# Recognition of a DUF1059 domain-containing protein by a minibinder

The target was a DUF1059 domain-containing protein.

Target sequence: MKKMTCKQLGGACDLVFEAETFEEMAEMSKKHGMEMFQKNDMAHLRAMKEMKDKMQAPDAMANWYDGKRKEFNSLPEV

Starting binder: GFLRNVLKSLIGEVDPEARRVMEEVRRLGDSATVDDLAELAEALDRFVRRGRRSRSPRVRRAAPLAAMLSLLIKLEIRERLQ

Structure prediction before any mutation:
């Protein structure tokens, strides 16, 4: 079981996600992001805009995703 | 561009819905309309829902990435409508 926050995963808040695998954590994070998008939460919309701008480079999305997986793998169990 | 980068991220998936997503992205390119983007986002959302329960580890790993793409497409649509 490992913990990462919404901010650590590219979002805008301190909501904590706990999961056994990175894929589970990423799913929780993206579900939360969709909820914030639907609510027009401006902080999360700004974070998503920054993410979209970063994704213009080739392979940027996959590289970002793999980087977060490595970060997750380096975290201590809780 | 953005859509082409997403296509590269999904290349190699064998799931039929993933293939449909890839084909839609390739067809739309940089000239996609708002309606085209909405259709793509819907296809990605269907892939995400099915992929969460897939027996294929590759498909399960791709589902969160597809969810991120769907969200970014919806943001793009909102920006175009401003």
């Amino acid at each position: 079981m490992k913990k990462m926050t919404c901010k650590q995963l590219g979002g805008a808040c301190d909501l904590v996600f706990e999961a056994e695998t990175f894929e589970e954590m990423a799913e929780m994070s993206k579900k939360h992001g969709m909820e914030m998008f639907q609510k027009n939460d401006m902080a999360h919309l700004r974070a998503m805009k920054e993410m979209k701008d970063k994704m213009q480079a080739p392979d940027a999305m996959a590289n970002w995703y793999d980087g977060k997986r490595k970060e997750f793998n380096s975290l201590p169990e809780v | 561009g953005f859509l082409r980068n997403v296509l590269k991220s999904l290349i190699g998936e064998v799931d039929p819905e993933a293939r449909r997503v890839m084909e839609e992205v390739r067809r739309l390119g940089d000239s996609a309309t708002v309606d085209d983007l909405a259709e793509l986002a819907e296809a990605l959302d269907r892939f995400v829902r099915r992929g969460r329960r897939s027996r294929s580890p590759r498909v399960r790993r791709a589902a969160p990435l597809a969810a991120m793409l769907s969200l970014l497409i919806k943001l793009e649509i909102r920006e175009r409508l401003q």

Every structure and effect reported here rests on a prediction of the interface, not on a measurement.

## The binding face of helix 4

Round 1 applied p.Leu65Thr/p.Glu79Trp to the starting binder, the baseline until a variant surpassed it. Binder Leu65 had rested against target Met61 and Tyr65, and Glu79 had formed salt bridges with target Lys49 and Lys52. Predicted affinity declined sharply, and the pair was dropped. No reliable binding pose emerged, so a smaller hydrophobic surface and lost charge pairing were both possible causes.

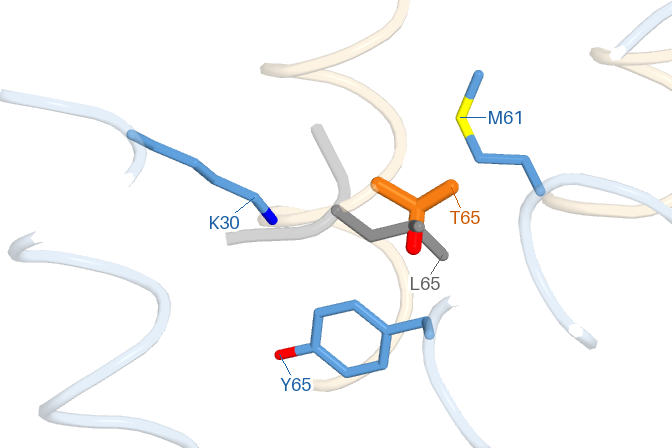
The p.Leu65Thr site, with the old side chain gray, the new one orange, and target Lys30, Met61 and Tyr65 blue. These views use one predicted model apiece and draw its polar contacts as dashes; the discussion ignores those that don't recur across predictions.

Round 2 introduced p.Leu71Asn/p.Arg78Trp. Binder Leu71 had touched target Gly33, Met34, Phe37 and Met48, while Arg78 lay against target Phe37 and hydrogen-bonded to its backbone and to Asn40. Engagement was expected to be severely impaired, and the binder could not be placed with confidence. Asparagine probably suited the nonpolar patch poorly, and tryptophan lacked arginine's array of hydrogen-bond donors.

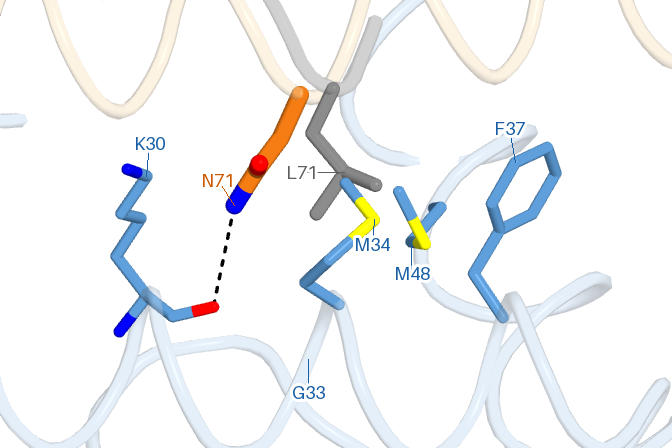
Binder p.Leu71Asn beside target Gly33, Met34, Phe37 and Met48.

In round 3, p.Glu76Trp/p.Arg78Tyr replaced that same arginine and the glutamate paired with target Lys52. Modelled affinity came out far behind the baseline, with no dependable pose. Aromatic bulk apparently could not stand in for these charged side chains.

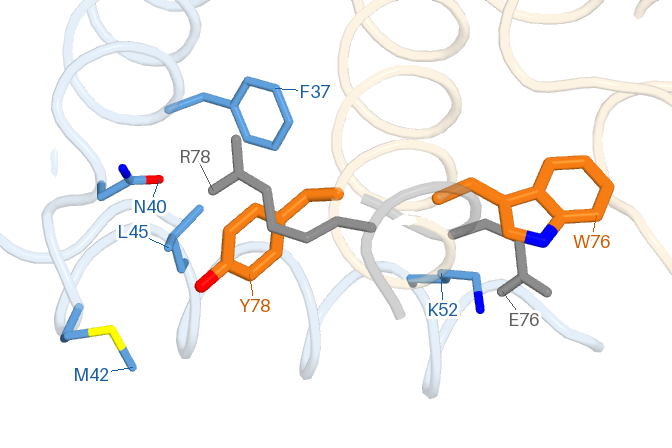
Binder p.Glu76Trp/p.Arg78Tyr with target Phe37, Asn40 and Lys52.

## Helix 1 and the methionine-rich surface

Round 4 tested p.Asn5Glu/p.Arg78Leu. Binder Asn5, on helix 1, had hydrogen-bonded to the target backbone at Met55, Gln56 and Ala57 and touched Pro58; Arg78 had held target Phe37 and Asn40. The computed effect was a large reduction in engagement, and the pose was uncertain. Glutamate may have been repelled by target Asp59, while leucine's side chain could form no hydrogen bonds.

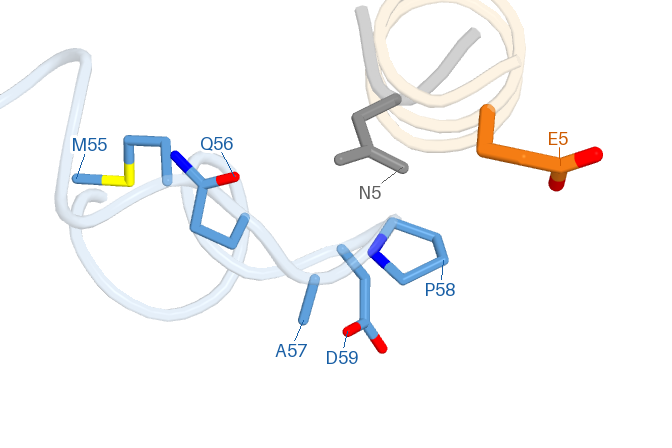
Binder p.Asn5Glu beside the target loop from Met55 to Asp59.

Round 5, p.Asn5Val/p.Leu72Gln, changed the same asparagine and a leucine that lay against target Met51 and Lys52. The prediction was for much weaker binding. No trustworthy pose resulted, but a polar amide at a hydrophobic contact was a plausible liability.

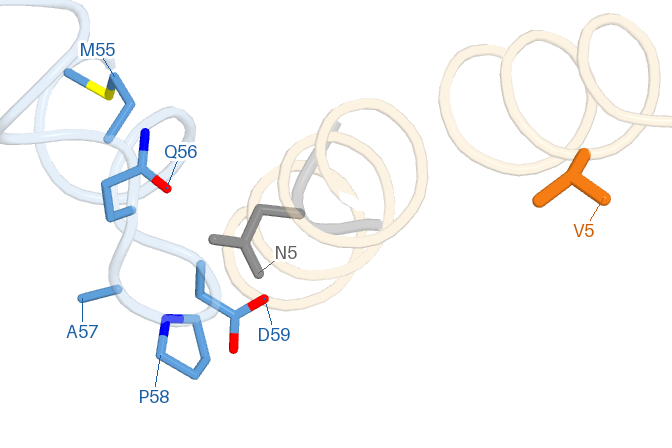
Binder p.Asn5Val laid onto the baseline pose, near target Met55 to Asp59.

Round 6 brought p.Ser9Ile/p.Met68Glu. Binder Ser9 had only grazed target Met61 and Ala62, whereas Met68 nestled against target Lys30, Met61 and Trp64. Predicted affinity was badly compromised, and no clear pose remained. Burying a carboxylate is costly, which made Glu68 the likelier cause.

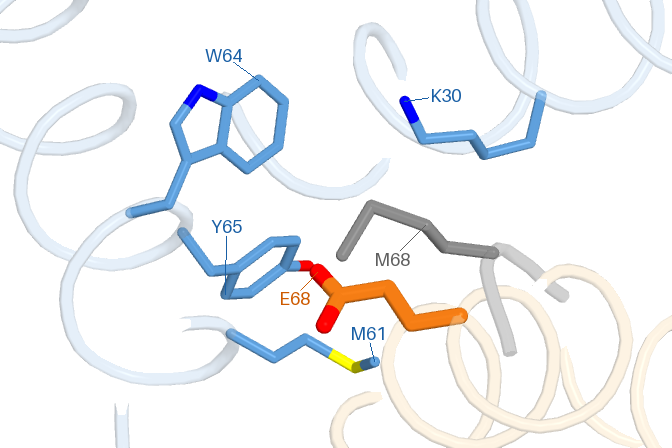
Binder p.Met68Glu laid onto the baseline pose, with target Lys30, Met61, Trp64 and Tyr65.

Round 7 combined p.Lys8Arg/p.Leu72Phe. Binder Lys8 had formed a salt bridge with target Asp59, and Leu72 had touched target Met51 and Lys52. Predicted affinity improved, and this variant became the baseline. Phe72 kept leucine's partners and also reached target Met55 and Met61, while Arg8 exchanged the salt bridge for contact with target Pro58. Binder Leu10 also met target Met61, and Leu75 left target Lys52. A broad ring among flexible methionines plausibly helped, though neither substitution was tested alone.

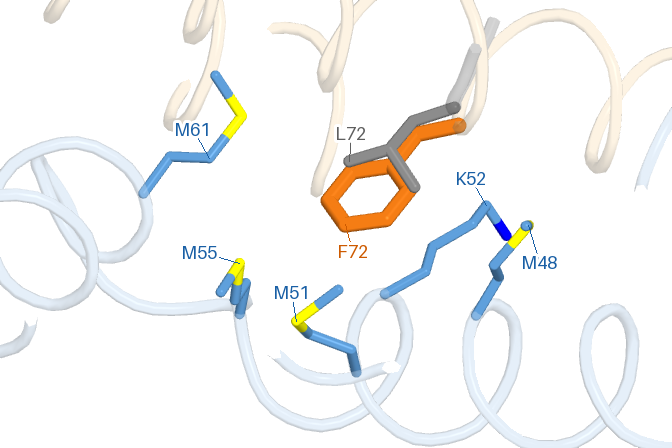
Binder p.Leu72Phe among target Met48, Met51, Lys52, Met55 and Met61.

In round 8, p.Phe72Gln/p.Glu76Tyr replaced that ring and the glutamate paired with target Lys52. With these substitutions, engagement was expected to be greatly impaired. The pose was unreliable, perhaps because nonpolar packing and a neighbouring salt bridge had been removed together.

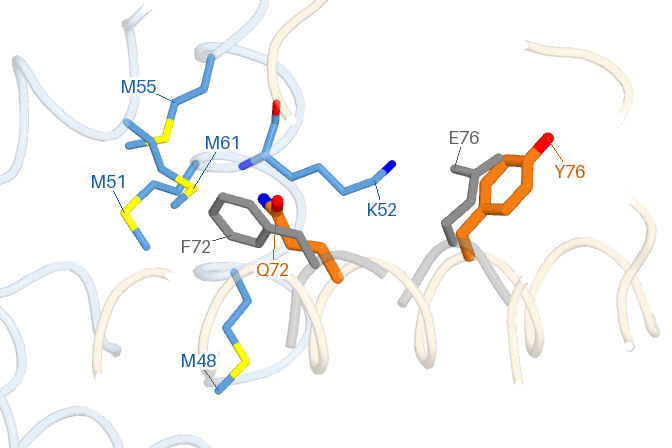
Binder p.Phe72Gln/p.Glu76Tyr laid onto the baseline pose, with target Met51, Lys52, Met55 and Met61.

## Along helix 4 and its neighbours

Round 9 examined p.Pro64Gln/p.Leu71Met. Binder Pro64 had touched target Ala26 and Tyr65, and Leu71 had touched target Gly33, Met34 and Phe37. Modelled affinity came out about even, so the baseline stayed. Gln64 retained target Tyr65 and hydrogen-bonded to Glu27 and Lys30, and binder Arg60 gained a salt bridge with target Glu23. Met71, however, touched only target Met34, so polar gains may have offset lost packing.

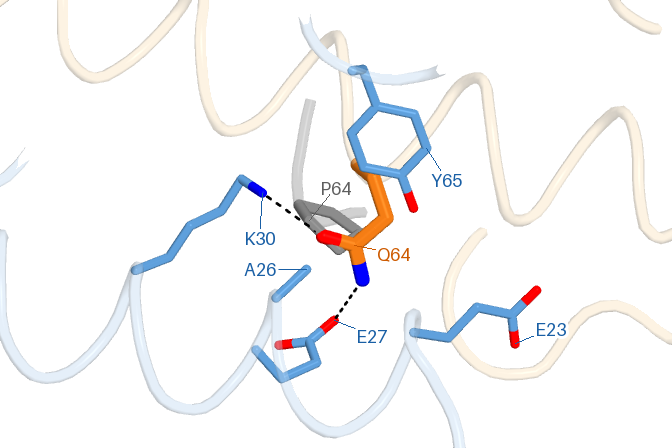
Binder p.Pro64Gln with target Ala26, Glu27, Lys30 and Tyr65.

Round 10, p.Leu65Ser/p.Arg78Leu, altered the leucine against target Met61 and Tyr65 and the arginine at target Phe37 and Asn40. The computed effect on engagement was a steep reduction, with no settled pose. As in round 1, a small polar residue at binder position 65 may have left nonpolar surface uncovered, but arginine's loss could also have been responsible.

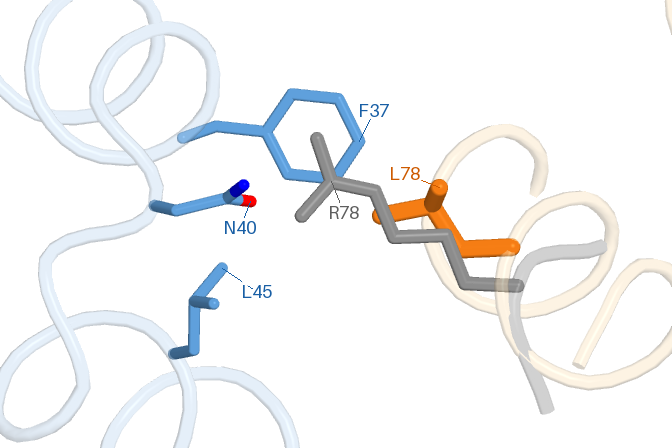
Binder p.Arg78Leu near target Phe37, Asn40 and Leu45.

Round 11 tried p.Val6Ile/p.Phe72Tyr. Both original residues had touched target Met61, with Phe72 also meeting target Met51, Lys52 and Met55. The prediction was for reduced binding. Ile6 preserved its contact, but Tyr72 lost target Met51, suggesting that a hydroxyl fitted poorly among the methionines.

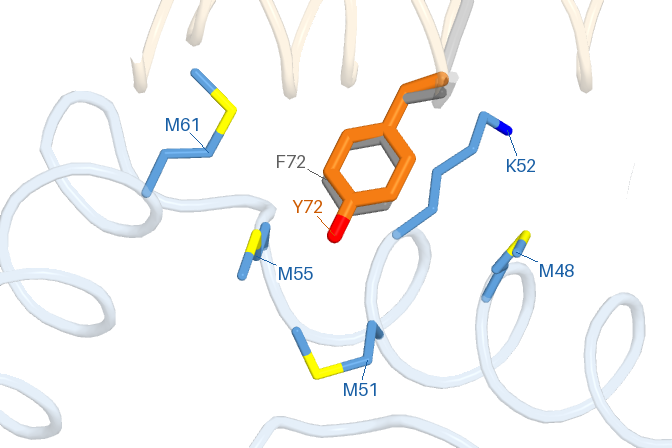
Binder p.Phe72Tyr among target Met51, Lys52, Met55 and Met61.

Round 12 introduced p.Asn5Glu/p.Leu75Arg. Binder Asn5 had lain along target Gln56 to Pro58, bonding to the Gln56 backbone, and Leu75 had contacted target Phe37, Met48 and Lys49. Predicted affinity was severely compromised, and no credible pose was found. Each new charge may have met a like charge, Glu5 near target Asp59 and Arg75 near target Lys49.

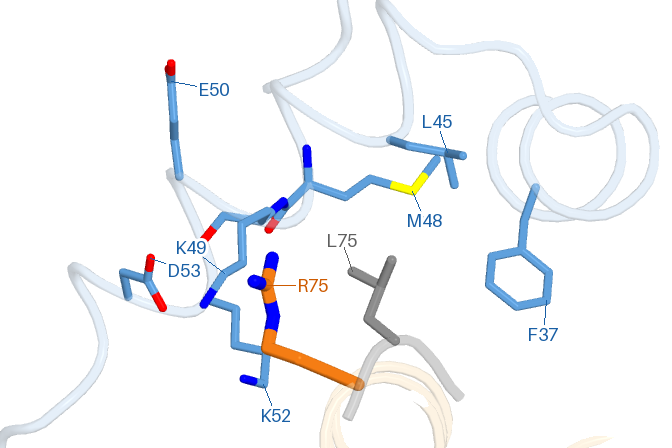
Binder p.Leu75Arg laid onto the baseline pose, with target Phe37, Met48, Lys49 and Lys52.

Round 13 made p.Glu24Arg/p.Pro64Ala. Binder Glu24, on helix 2, had no persistent target contact, and Pro64 sat against target Ala26 and Tyr65. Predicted affinity improved, and both substitutions entered the baseline. Arg24 found no lasting partner, and Ala64 touched only target Tyr65. Nearby, binder Arg60 paired with target Glu23 and Arg61 settled against target Tyr65, while binder Leu10, Met68 and Leu71 lost contact with target Met61, Lys30 and Gly33, respectively. Replacing proline may have relaxed helix 4, but altered surface charge could also have contributed. The Arg60 bridge had appeared in round 9 without a net gain.

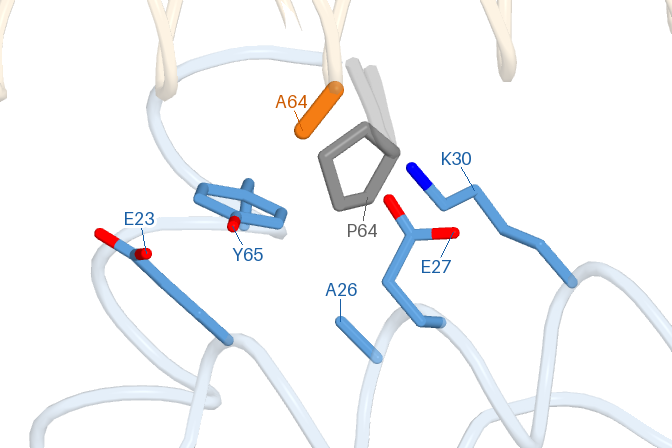
Binder p.Pro64Ala with target Glu23, Ala26 and Tyr65.

In round 14, p.Val48Ile/p.Ala64Val changed a helix 3 valine with no regular target partner and the alanine against target Tyr65. Engagement was expected to be roughly preserved, and the baseline was kept. Val64 additionally reached target Ala26, Glu27 and Lys30, and binder Arg60 switched its salt bridge from target Glu23 to Glu27. Extra contact here seemed to bring little.

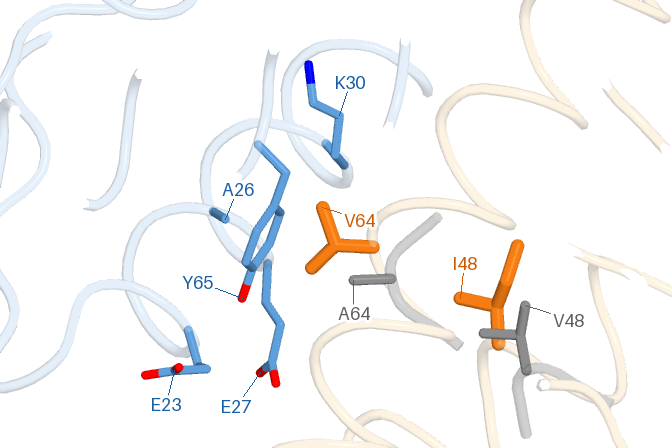
Binder p.Val48Ile/p.Ala64Val with target Glu23, Ala26, Glu27, Lys30 and Tyr65.

## The polar rim and the nonpolar centre

Round 15 tested p.Asn5Leu/p.Arg60Asn, replacing the residues that bonded to the target's Gln56 backbone and Glu23 side chain. Modelled affinity came out about level, leaving the baseline unchanged. Leu5 merely brushed target Pro58, and Asn60 touched target Glu23 without a salt bridge. Both polar interactions therefore looked dispensable in this background.

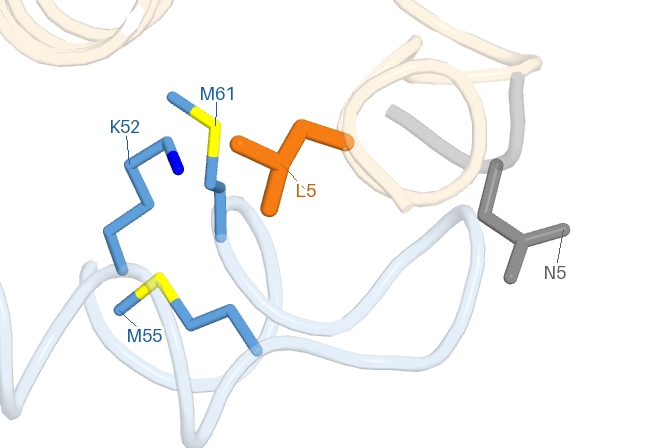
Binder p.Asn5Leu, with the baseline laid onto the new pose, and target Lys52, Met55 and Met61.

Round 16 applied p.Met68Phe/p.Arg78Leu. Binder Met68 had contacted target Met61 and Trp64, and Arg78 had held target Phe37 and Asn40. The computed effect was a large loss of engagement. Phe68 met target Lys30, Trp64 and Tyr65 but left Met61, while Leu78 still touched target Phe37 but without hydrogen bonds. Either loss could have mattered, although every variant lacking Arg78 had fared poorly.

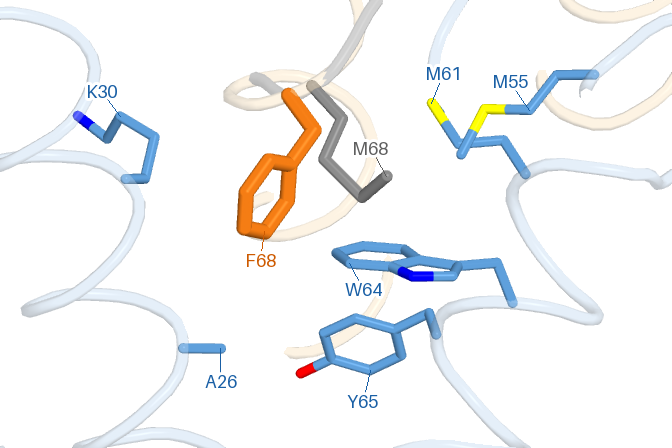
Binder p.Met68Phe with target Lys30, Met61, Trp64 and Tyr65.

Round 17, p.Met68Val/p.Phe72Tyr, changed the same methionine and the ring lying against target Met51, Lys52, Met55 and Met61. The prediction was for far weaker binding. Val68 retained only target Met61, and Tyr72 touched only target Met48 and Lys52. A shorter side chain beside a more polar ring probably loosened the central packing.

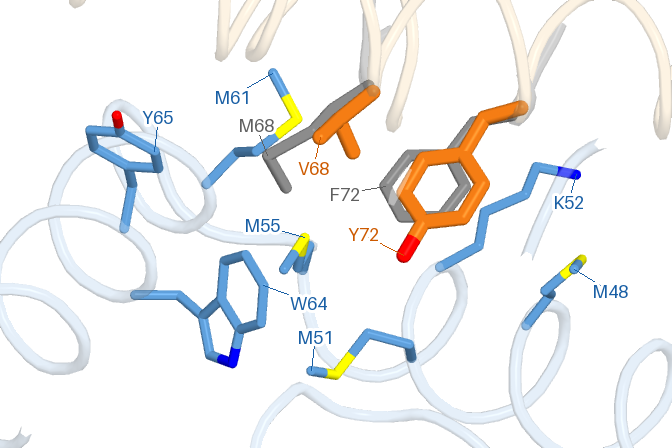
Binder p.Met68Val/p.Phe72Tyr with target Met48, Met51, Lys52, Met55, Met61 and Trp64.

Round 18 introduced p.Phe2Arg/p.Arg61Met. Binder Phe2 had leaned on target Lys52 and bonded through its backbone to target Gln56; Arg61 had touched target Tyr65 and paired with Asp66. Predicted affinity was compromised. Arg2 made no lasting contact, and binder Asn5 and Val6 also lost interactions. The new methionine kept target Tyr65 but not the salt bridge. A loosened helix 1, the missing charge pair, or both could explain the decline.

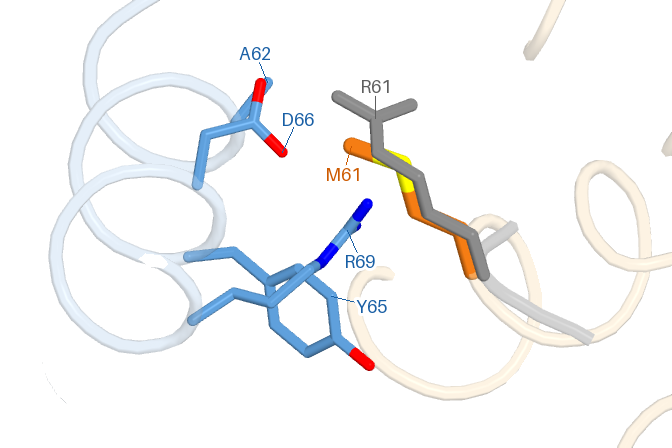
Binder p.Arg61Met near target Ala62, Tyr65, Asp66 and Arg69.

Round 19 examined p.Arg60Glu/p.Leu75Lys. Binder Arg60 had paired with target Glu23, and Leu75 had rested on target Phe37, Met48 and Lys49. Predicted affinity declined steeply. The binder adopted a different pose, in which Glu60 had no stable partner and Lys75 only skimmed target Asn40. Charge repulsion and the loss of a hydrophobic contact may have disfavored the earlier arrangement.

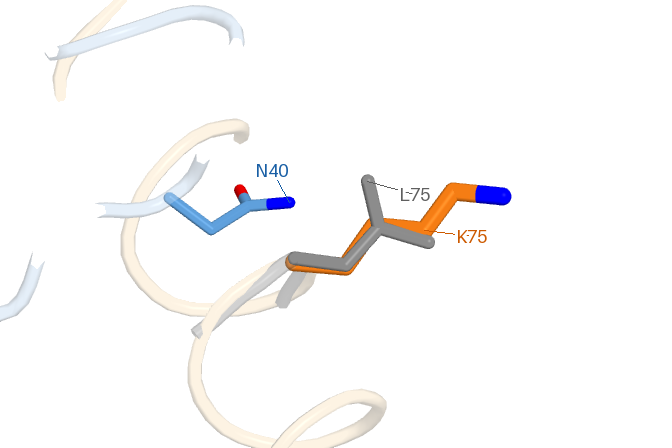
Binder p.Leu75Lys, with the baseline laid onto the new pose, near target Asn40.

## The interface as a whole

The best design was the round 13 baseline, carrying p.Lys8Arg/p.Glu24Arg/p.Pro64Ala/p.Leu72Phe. Its interface was modelled with confidence, and its predicted binding was far better than that of the starting binder.

Final binder: GFLRNVLRSLIGEVDPEARRVMERVRRLGDSATVDDLAELAEALDRFVRRGRRSRSPRVRRAAALAAMLSLFIKLEIRERLQ

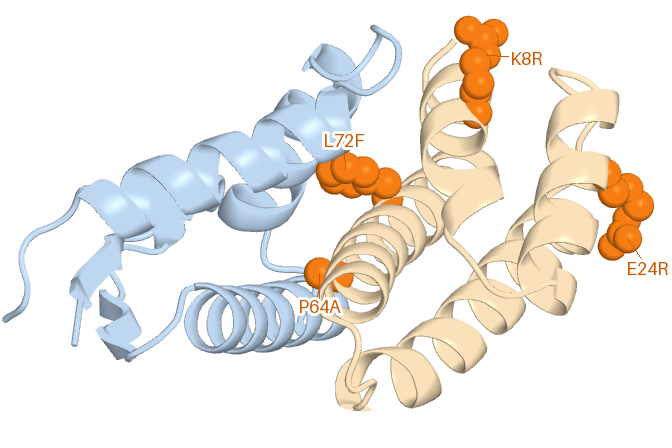
The final complex, with the target pale blue, the binder pale orange, and side chains that differ from the start as orange spheres.

The predictions favored a hydrophobic stripe on binder helix 4, made of Leu65, Met68, Leu69, Leu71, Phe72 and Leu75, against the target's methionines and its Phe37, Trp64 and Tyr65. Phenylalanine fared best among the residues tried at binder position 72, and alanine or valine suited position 64. Around the stripe, they favored Arg78 hydrogen-bonded to the target's Phe37 backbone and Asn40, Glu76 and Glu79 opposite target Lys52 and Lys49, Arg61 opposite target Asp66, and Phe2 against target Lys52. Binder positions 5 and 60 tolerated leucine and asparagine, respectively.

Because substitutions always came in pairs, these individual preferences remained inferences. Taken together, the predictions argued against polar or charged residues within the stripe, including tyrosine at 72, against reshaping Met68, and against trading the charged residues at 76, 78 and 79 for nonpolar or aromatic bulk.